Scientist: The target is a BcpO-related WXXGXW repeat protein from unclassified Flavobacteriales, possibly just one domain of it.

Target sequence: MFNLLLVSTFFCFGQKEGPIVLNKLDNPEPIKKITIQKRSQTWIEGQWNVDNNNYKWVTGHWVPKRVGYHFINGLWIEKGNGWVWRDGYWETVPIKKWKLMYS

Starting minibinder: MNEEEDEDFEIMFEVYEEFLDELVEMEDADQALAIGRAIFRNMLELIEAMSGNSPKGRARVRKVERAYRRFKRRVRRRNAERLRARGLPPN

Folding the sequences together gives this model.
Amino acid sequence: MFNLLLVSTFFCFGQKEGPIVLNKLDNPEPIKKITIQKRSQTWIEGQWNVDNNNYKWVTGHWVPKRVGYHFINGLWIEKGNGWVWRDGYWETVPIKKWKLMYS
Amino acid sequence: MNEEEDEDFEIMFEVYEEFLDELVEMEDADQALAIGRAIFRNMLELIEAMSGNSPKGRARVRKVERAYRRFKRRVRRRNAERLRARGLPPN
């Protein structure tokens, strides 16, 4: 009678999370706000990245836009008695909706 | 029969061409080619998800590939023109 537990656990494994830390790590630099727009590229702000069960800081940078995808920034999530970082990811968006968001 | 699919592809292709046109104007030709390759791969991924290996899917791939080949030629030609204007050998 553990089928519901299995399904719940399976859905949780779909997101990349780093190791638990007692306090959120300080950003090594301020988050840079970008006011310039590019047609074929999107700005990904500086954020942590989970790499080999460690945290690495990735500086803000431009990446190619992905038609039909929208980037969701990473964030700290409370877990147990501390925090984990959930990595940013690309989520799919229906093409007509994506076009409306595109600018 | 898939009118919505055809409309989605036409939107995707229009945006794709707009991206490629912007990239042709970049000063850094290597960066333009790298970004263009990523956008081209994005289109192929979307076509595969949309149409698979159907006749319509293959036709869409050919259309996207033709635009990509033209884009690469445009970037390389513009770069050669820029290098000649500065008295530098083309790459």

All structures and binding changes here come from a model's predictions, not from measurements.

Scientist: The first trial is Val15Leu + Arg37Glu + Leu46Ala. What do the old residues touch?

Colleague: Val15, in the binder's first helix, rests on the target's Trp98 and Lys99. In the second helix, Leu46 meets target Val67, and Arg37 has no stable partner. The combination is predicted to be damaging. Leu15 adds a contact with Val67, but Ala46 only grazes it. Lost hydrophobic packing may contribute, though no mutation is isolated.

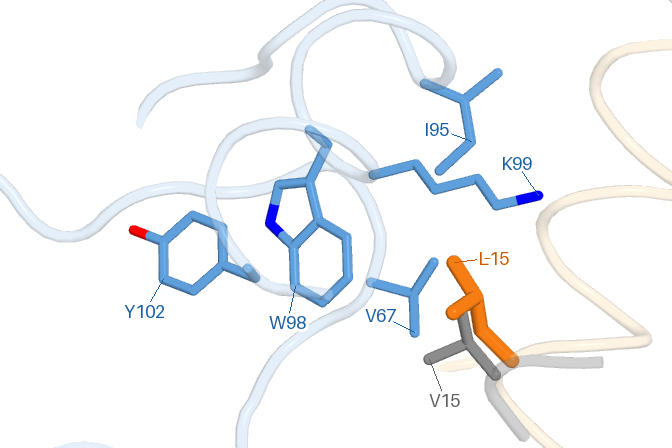
Val15Leu near target Val67, Trp98 and Lys99, with the old side chain gray, the new one orange and target residues blue. In every panel, a dashed line is a polar contact in that particular model; the discussion ignores those that don't recur across predictions.

Scientist: What about Val15Met + Glu18Val + Ile39Val?

Colleague: Besides Val15, this replaces Glu18, which forms a salt bridge with target Arg39, and Ile39, which brushes target Ser40, Pro64 and Lys65. These are predicted to be tolerated, with no real gain, so the parent sequence stays. Met15 touches target Trp98 and Ser103, Val18 lies against Arg39, and Val39 loses touch. A new salt bridge from binder Glu14 to target Lys99 may offset the one lost at position 18.

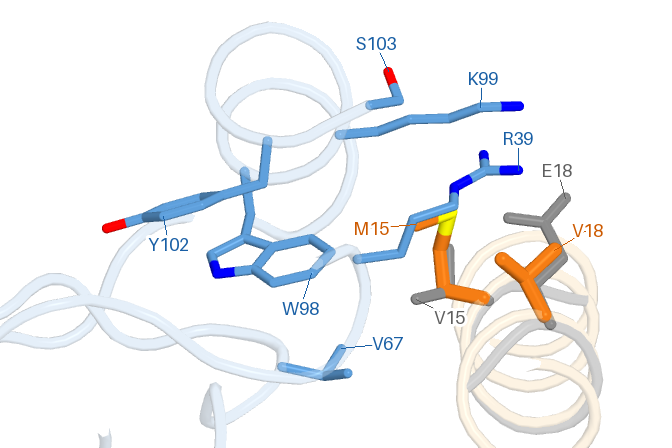
Val15Met and Glu18Val with target Arg39, Trp98, Lys99 and Ser103.

Scientist: And Phe19Tyr alone?

Colleague: Phe19 sits among the target's Arg39, Ser40, Lys65, Trp98 and Tyr102. The prediction is that adding a hydroxyl is damaging. Tyr19 keeps all those neighbors except Tyr102 and makes no hydrogen bond to the target. Perhaps enclosing a polar group without a partner is costly.

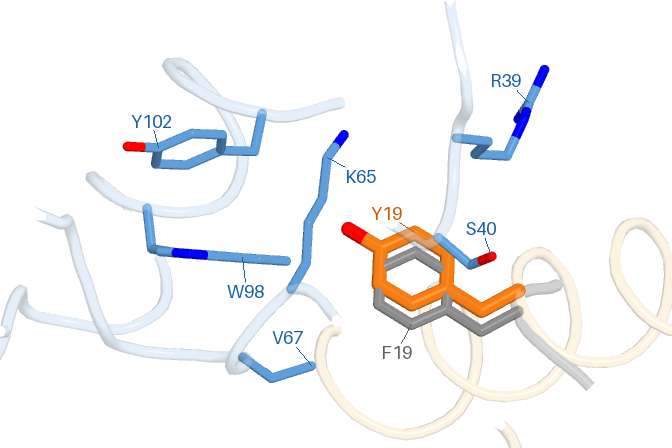
Phe19Tyr among target Arg39, Ser40, Lys65, Trp98 and Tyr102.

Scientist: How does Glu22Asp + Ala38Phe + Glu45Ile fare?

Colleague: Glu22 hydrogen-bonds to the backbone of target Arg39 and Ser40, and to the Ser40 side chain. Ala38 lies against target Pro64, and Glu45 pairs with target Arg66. This trial is predicted to be severely damaging, and no reliable bound arrangement emerges. Shorter reach, crowding at Pro64 or the missing charge could each be responsible.

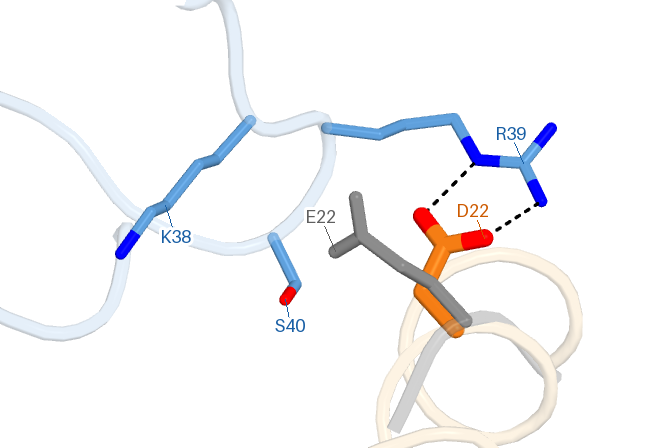
Glu22Asp beside target Lys38, Arg39 and Ser40.

Scientist: What happens with Met12Ala + Glu48Gln + Arg70Glu?

Colleague: Met12 touches target Ile95, while binder Glu48 and Arg70 make no lasting contact. The set is predicted to be neutral and isn't carried forward. Ala12 still reaches Ile95, and binder Leu46 moves from Val67 to Ile95 as binder Met43 takes up Val67. Neighboring side chains seem able to compensate.

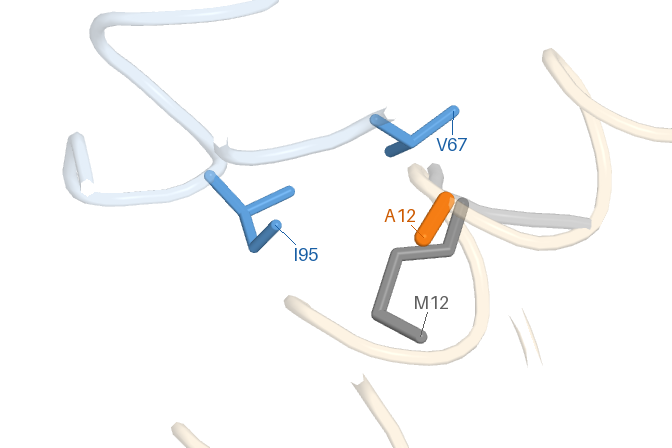
Met12Ala near target Val67 and Ile95.

Scientist: Suppose the only mutation is Leu46Phe.

Colleague: Leu46 rests on target Val67 in the parent sequence. A ring there is predicted to be damaging. Phe46 contacts target Ile95 instead, and binder Asn42 loses both its packing on Val67 and its hydrogen bond to that backbone. The extra bulk may push the second helix off this loop.

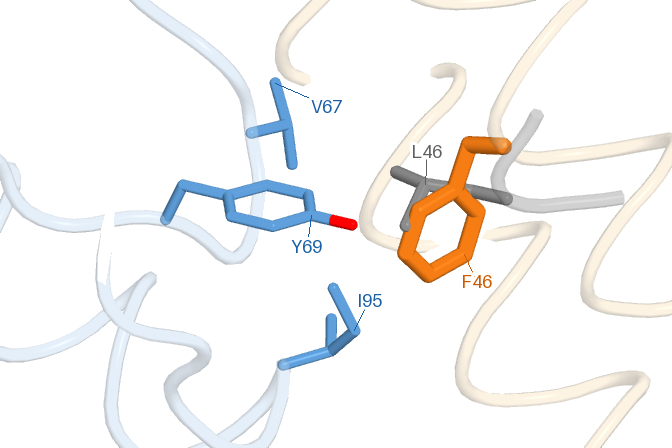
Leu46Phe with target Val67, Tyr69 and Ile95.

Scientist: What does Glu4Ser + Asp8Ser + Glu18Met do?

Colleague: It removes three acids. Glu4 skims target Lys96, Asp8 forms a salt bridge with Lys96 and touches Ile95, and Glu18 pairs with target Arg39. Heavy damage is predicted, and the binder shifts position. Ser4 has no steady contact, Ser8 keeps only Ile95, and Met18 hardly reaches Arg39. Losing two salt bridges to this positively charged surface is a plausible cause.

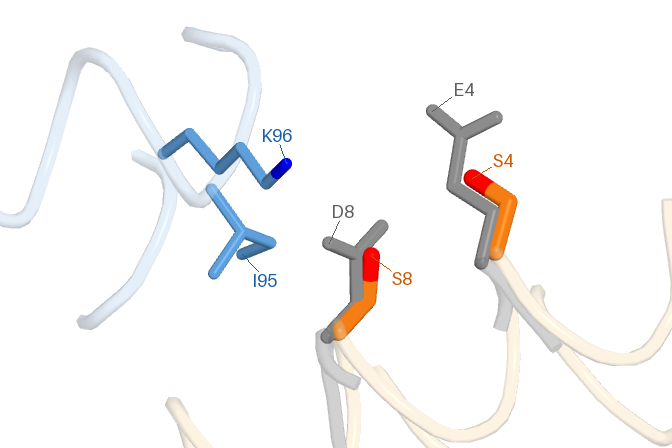
Asp8Ser and Glu4Ser near target Ile95 and Lys96.

Scientist: Take Phe19His + Ile39Tyr + Glu45Leu.

Colleague: Phe19 fills the site between target Arg39 and Trp98, Ile39 lightly touches the target around Pro64, and Glu45 pairs with target Arg66. Together the mutations are predicted to be highly damaging, and the model cannot place the binder with confidence. Added polarity at 19, bulk at 39 and lost charge at 45 are all suspects.

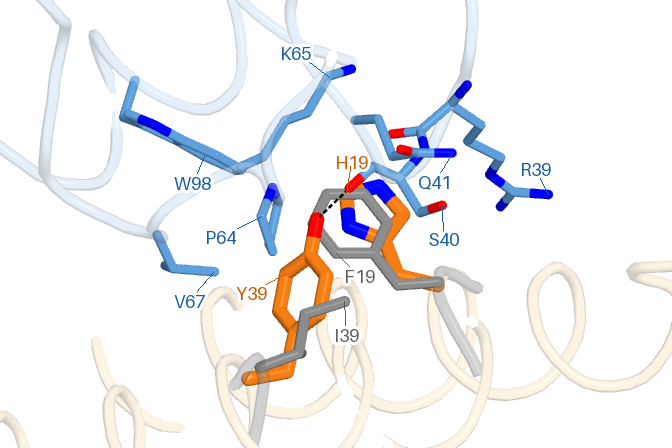
Phe19His and Ile39Tyr amid target Arg39, Ser40, Pro64, Lys65 and Trp98.

Scientist: And Ile39Gln by itself?

Colleague: Ile39 only brushes target Ser40, Pro64 and Lys65. Glutamine is predicted to be damaging there. It gains a hydrogen bond to the Lys65 backbone, but binder Glu18 loses its salt bridge to target Arg39, and binder Asn42 stops packing against Val67. One new bond apparently doesn't repay the disturbance nearby.

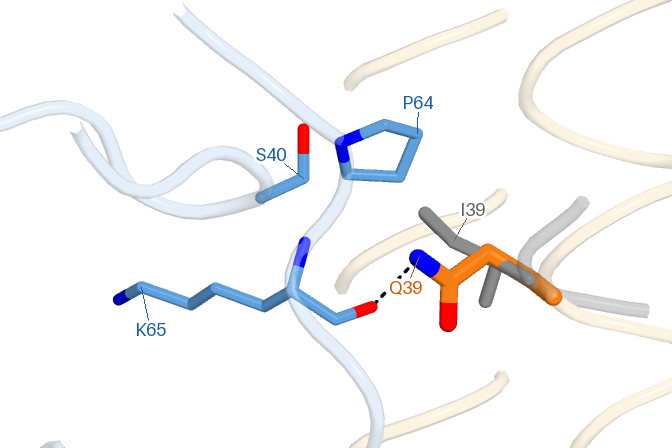
Ile39Gln beside target Ser40, Pro64 and Lys65.

Scientist: How about Glu18Asp?

Colleague: Glu18 supplies a salt bridge to target Arg39. Shortening it is predicted to be advantageous, and this variant becomes the parent sequence. Asp18 keeps the bridge and also packs against Arg39, although binder Phe19 loses target Tyr102. The shorter, less flexible acid may hold the arginine more snugly.

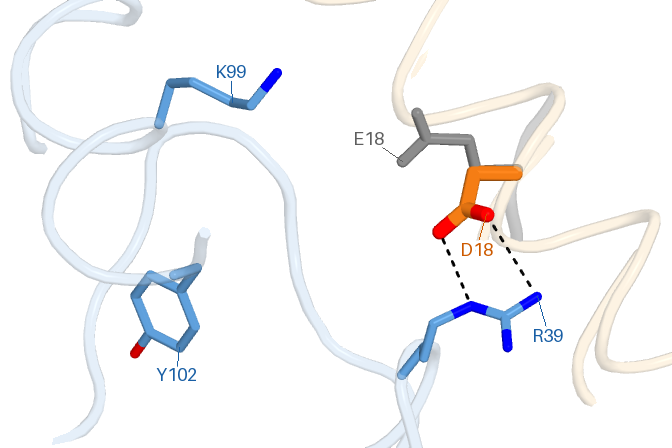
Glu18Asp with target Arg39, Lys99 and Tyr102.

Scientist: From there, what about Asp18Phe + Glu22Gln + Leu23Gln?

Colleague: Asp18 pairs with target Arg39, Glu22 hydrogen-bonds to Arg39 and Ser40, and Leu23 leans on Ser40. The predicted effect is severely damaging, with no trustworthy complex to inspect. Removing both acids beside Arg39 could explain it, but the three mutations can't be separated.

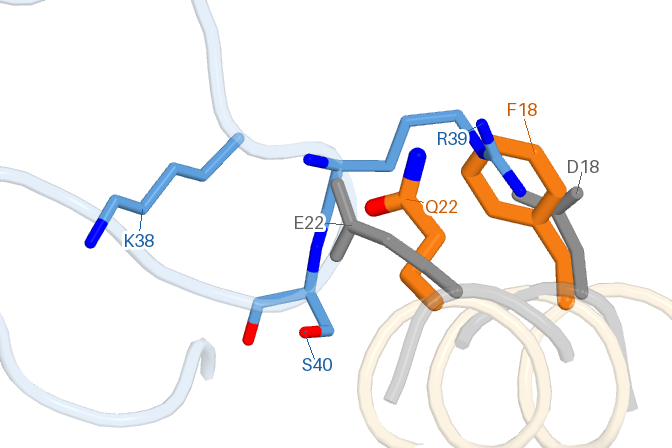
Glu22Gln and Asp18Phe, superimposed on the parent's pose, near target Lys38, Arg39 and Ser40.

Scientist: What does Met12Ala do on its own?

Colleague: Met12 still lies against target Ile95. Trimming it is predicted to be tolerated without benefit, so methionine stays. Ala12 just grazes Val67 and Ile95, and binder Leu46 again switches to Ile95. A long side chain seems dispensable here.

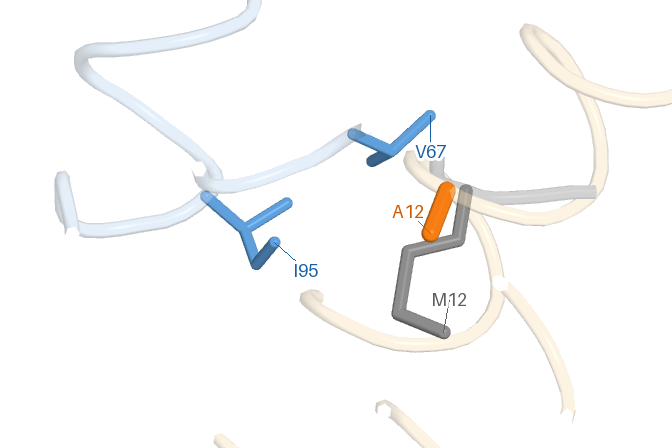
Met12Ala alongside target Val67 and Ile95.

Scientist: Consider Phe19Met + Ala29Leu + Leu46Ile.

Colleague: Phe19 now touches target Arg39, Ser40, Lys65 and Trp98. Ala29 has no stable contact, and Leu46 meets target Val67. This combination is predicted to be advantageous, and all three enter the parent sequence. Met19 contacts Arg39, Ser40 and Tyr102, and its backbone hydrogen-bonds to Ser40. Ile46 keeps Val67, while Leu29 stays clear of the target. Binder Val15 and Asp18 also engage Tyr102. Flexible methionine may let the helix settle in better, though no single mutation can take the credit.

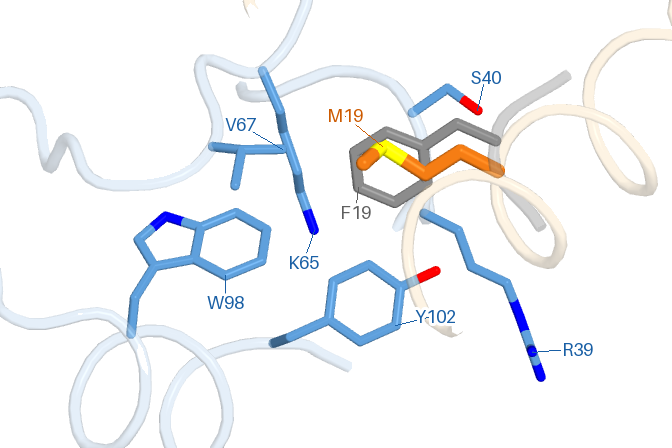
Phe19Met among target Arg39, Ser40, Lys65, Trp98 and Tyr102.

Scientist: And Ser51Ala?

Colleague: Ser51, in the binder's second helix, has no steady partner on the target. The swap is predicted to be neutral and isn't kept. Alanine makes no contact either, as expected for a position outside the interface.

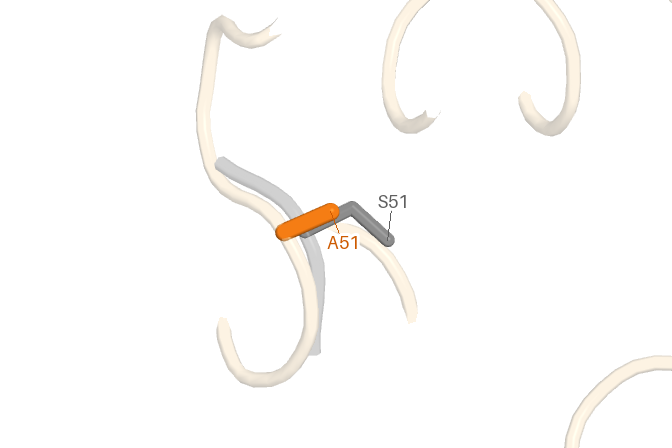
Ser51Ala, with no target residue near enough to draw.

Scientist: What comes of Glu7Tyr + Met12Phe + Met19Gln?

Colleague: Glu7 forms a salt bridge with target Lys96, Met12 touches Val67 and Ile95, and Met19 sits against Arg39, Ser40 and Tyr102. The model predicts severe damage and finds no dependable binding position. Lost charge, crowding at 12 and a polar amide at 19 might all contribute.

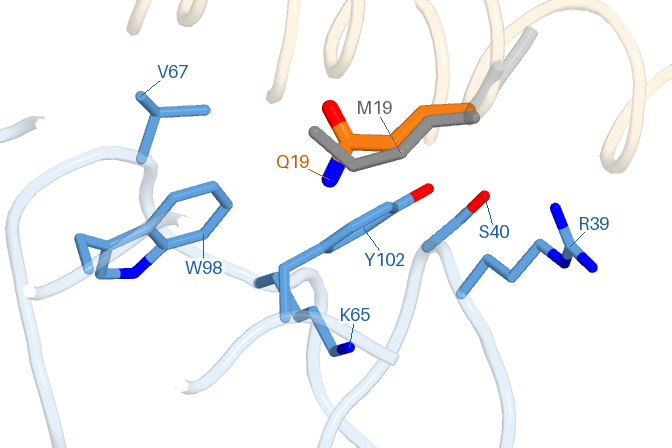
Met19Gln, overlaid on the parent's pose, with target Arg39, Ser40, Trp98 and Tyr102.

Scientist: How does Glu4Gly + Glu22Asp + Leu23Gln turn out?

Colleague: Glu4 skims target Lys96, Glu22 bonds to the backbone of target Arg39 and Ser40, and Leu23 touches Ser40. This is predicted to be strongly damaging. Gly4 has no contact, and Gln23 keeps Ser40. Asp22 forms a salt bridge with Arg39 and bonds to Ser40, yet misses both backbone hydrogen bonds. Binder Asp8 also loses its bridge to Lys96. Aspartate may be too short at 22, though it isn't tested alone.

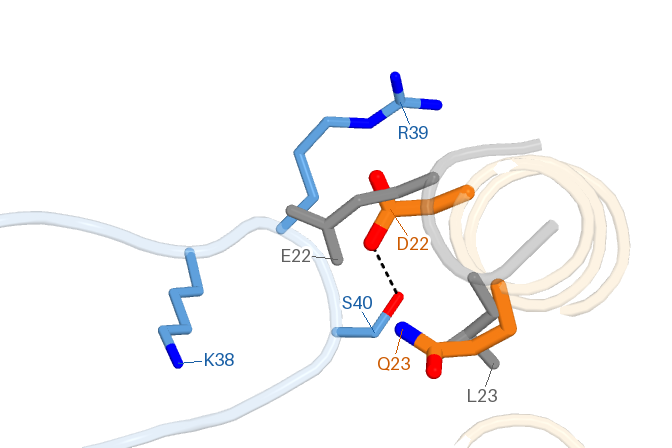
Glu22Asp and Leu23Gln beside target Lys38, Arg39 and Ser40.

Scientist: What about Glu7Ser + Glu22Lys + Met26Phe?

Colleague: Glu7 pairs with target Lys96, Glu22 grips the Arg39 and Ser40 loop, and Met26, in a binder loop, grazes target Gln41. The trial is predicted to be very damaging. Ser7 scarcely reaches Lys96, and binder Asp8 loses its bridge there too. Phe26 still only grazes Gln41. Lys22 touches Arg39 without the hydrogen bonds, and their like charges probably repel.

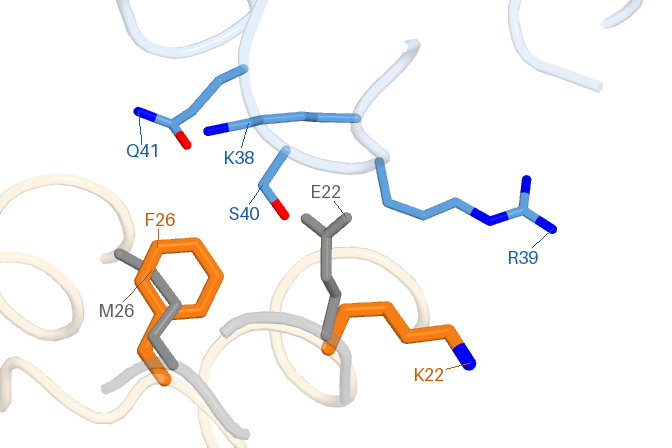
Glu22Lys and Met26Phe near target Arg39, Ser40 and Gln41.

Scientist: And Glu7Asp + Ile11Thr + Ile35Met?

Colleague: Glu7 pairs with target Lys96, Ile11 covers Ile95 and Lys99, and Ile35 rests on Gln41 and Pro64. These mutations are predicted to be damaging. Met35 adds target Val63, but Asp7 loses Lys96, Thr11 loses Ile95, and binder Met19 gives up its backbone bond to Ser40. The shorter or more polar side chains at 7 and 11 may cost more than Met35 adds.

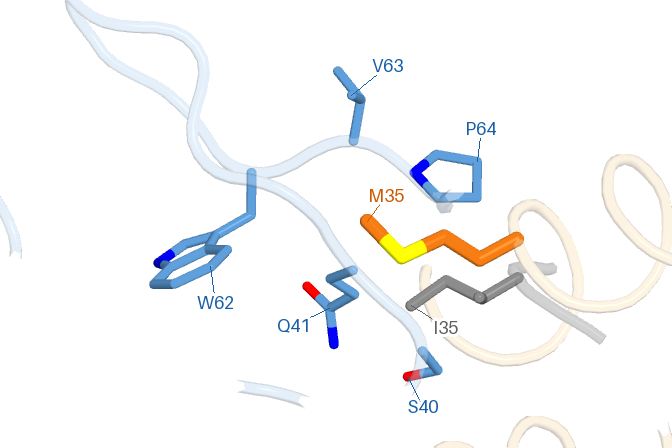
Ile35Met with target Gln41, Val63 and Pro64.

Scientist: Which design comes out best overall?

Colleague: The one carrying Glu18Asp + Phe19Met + Ala29Leu + Leu46Ile. It is predicted to bind far better than the start, with a confidently modelled interface.

Final sequence: MNEEEDEDFEIMFEVYEDMLDELVEMEDLDQALAIGRAIFRNMLEIIEAMSGNSPKGRARVRKVERAYRRFKRRVRRRNAERLRARGLPPN

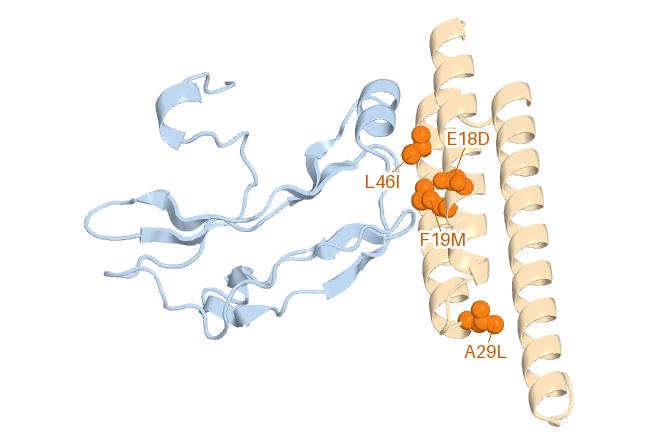
The final complex, with the target pale blue, the binder pale orange and side chains that differ from the start as orange spheres.

Scientist: So what does this target want from a binder?

Colleague: The predictions favor acids of the right length along the binder's first helix: Glu7 and Asp8 for target Lys96, Asp18 for Arg39, and Glu22 for the backbone of Arg39 and Ser40. Only the preference at 18 comes from a single mutation.

They also favor moderately sized hydrophobic residues. Binder Ile11, Val15 and Met19 share the surface formed by target Ile95, Trp98, Lys99 and Tyr102, while position 12 accepts alanine. On the second helix, Ile35 and Ala38 cover target Pro64, Ile39 meets Ser40, and Met43 and Ile46 meet Val67, whose backbone hydrogen-bonds to binder Asn42.

They disfavor tyrosine at 19, glutamine at 39 and phenylalanine at 46. Combinations that replace Glu22 or strip several acids are also best avoided, since all are predicted to bind much more weakly.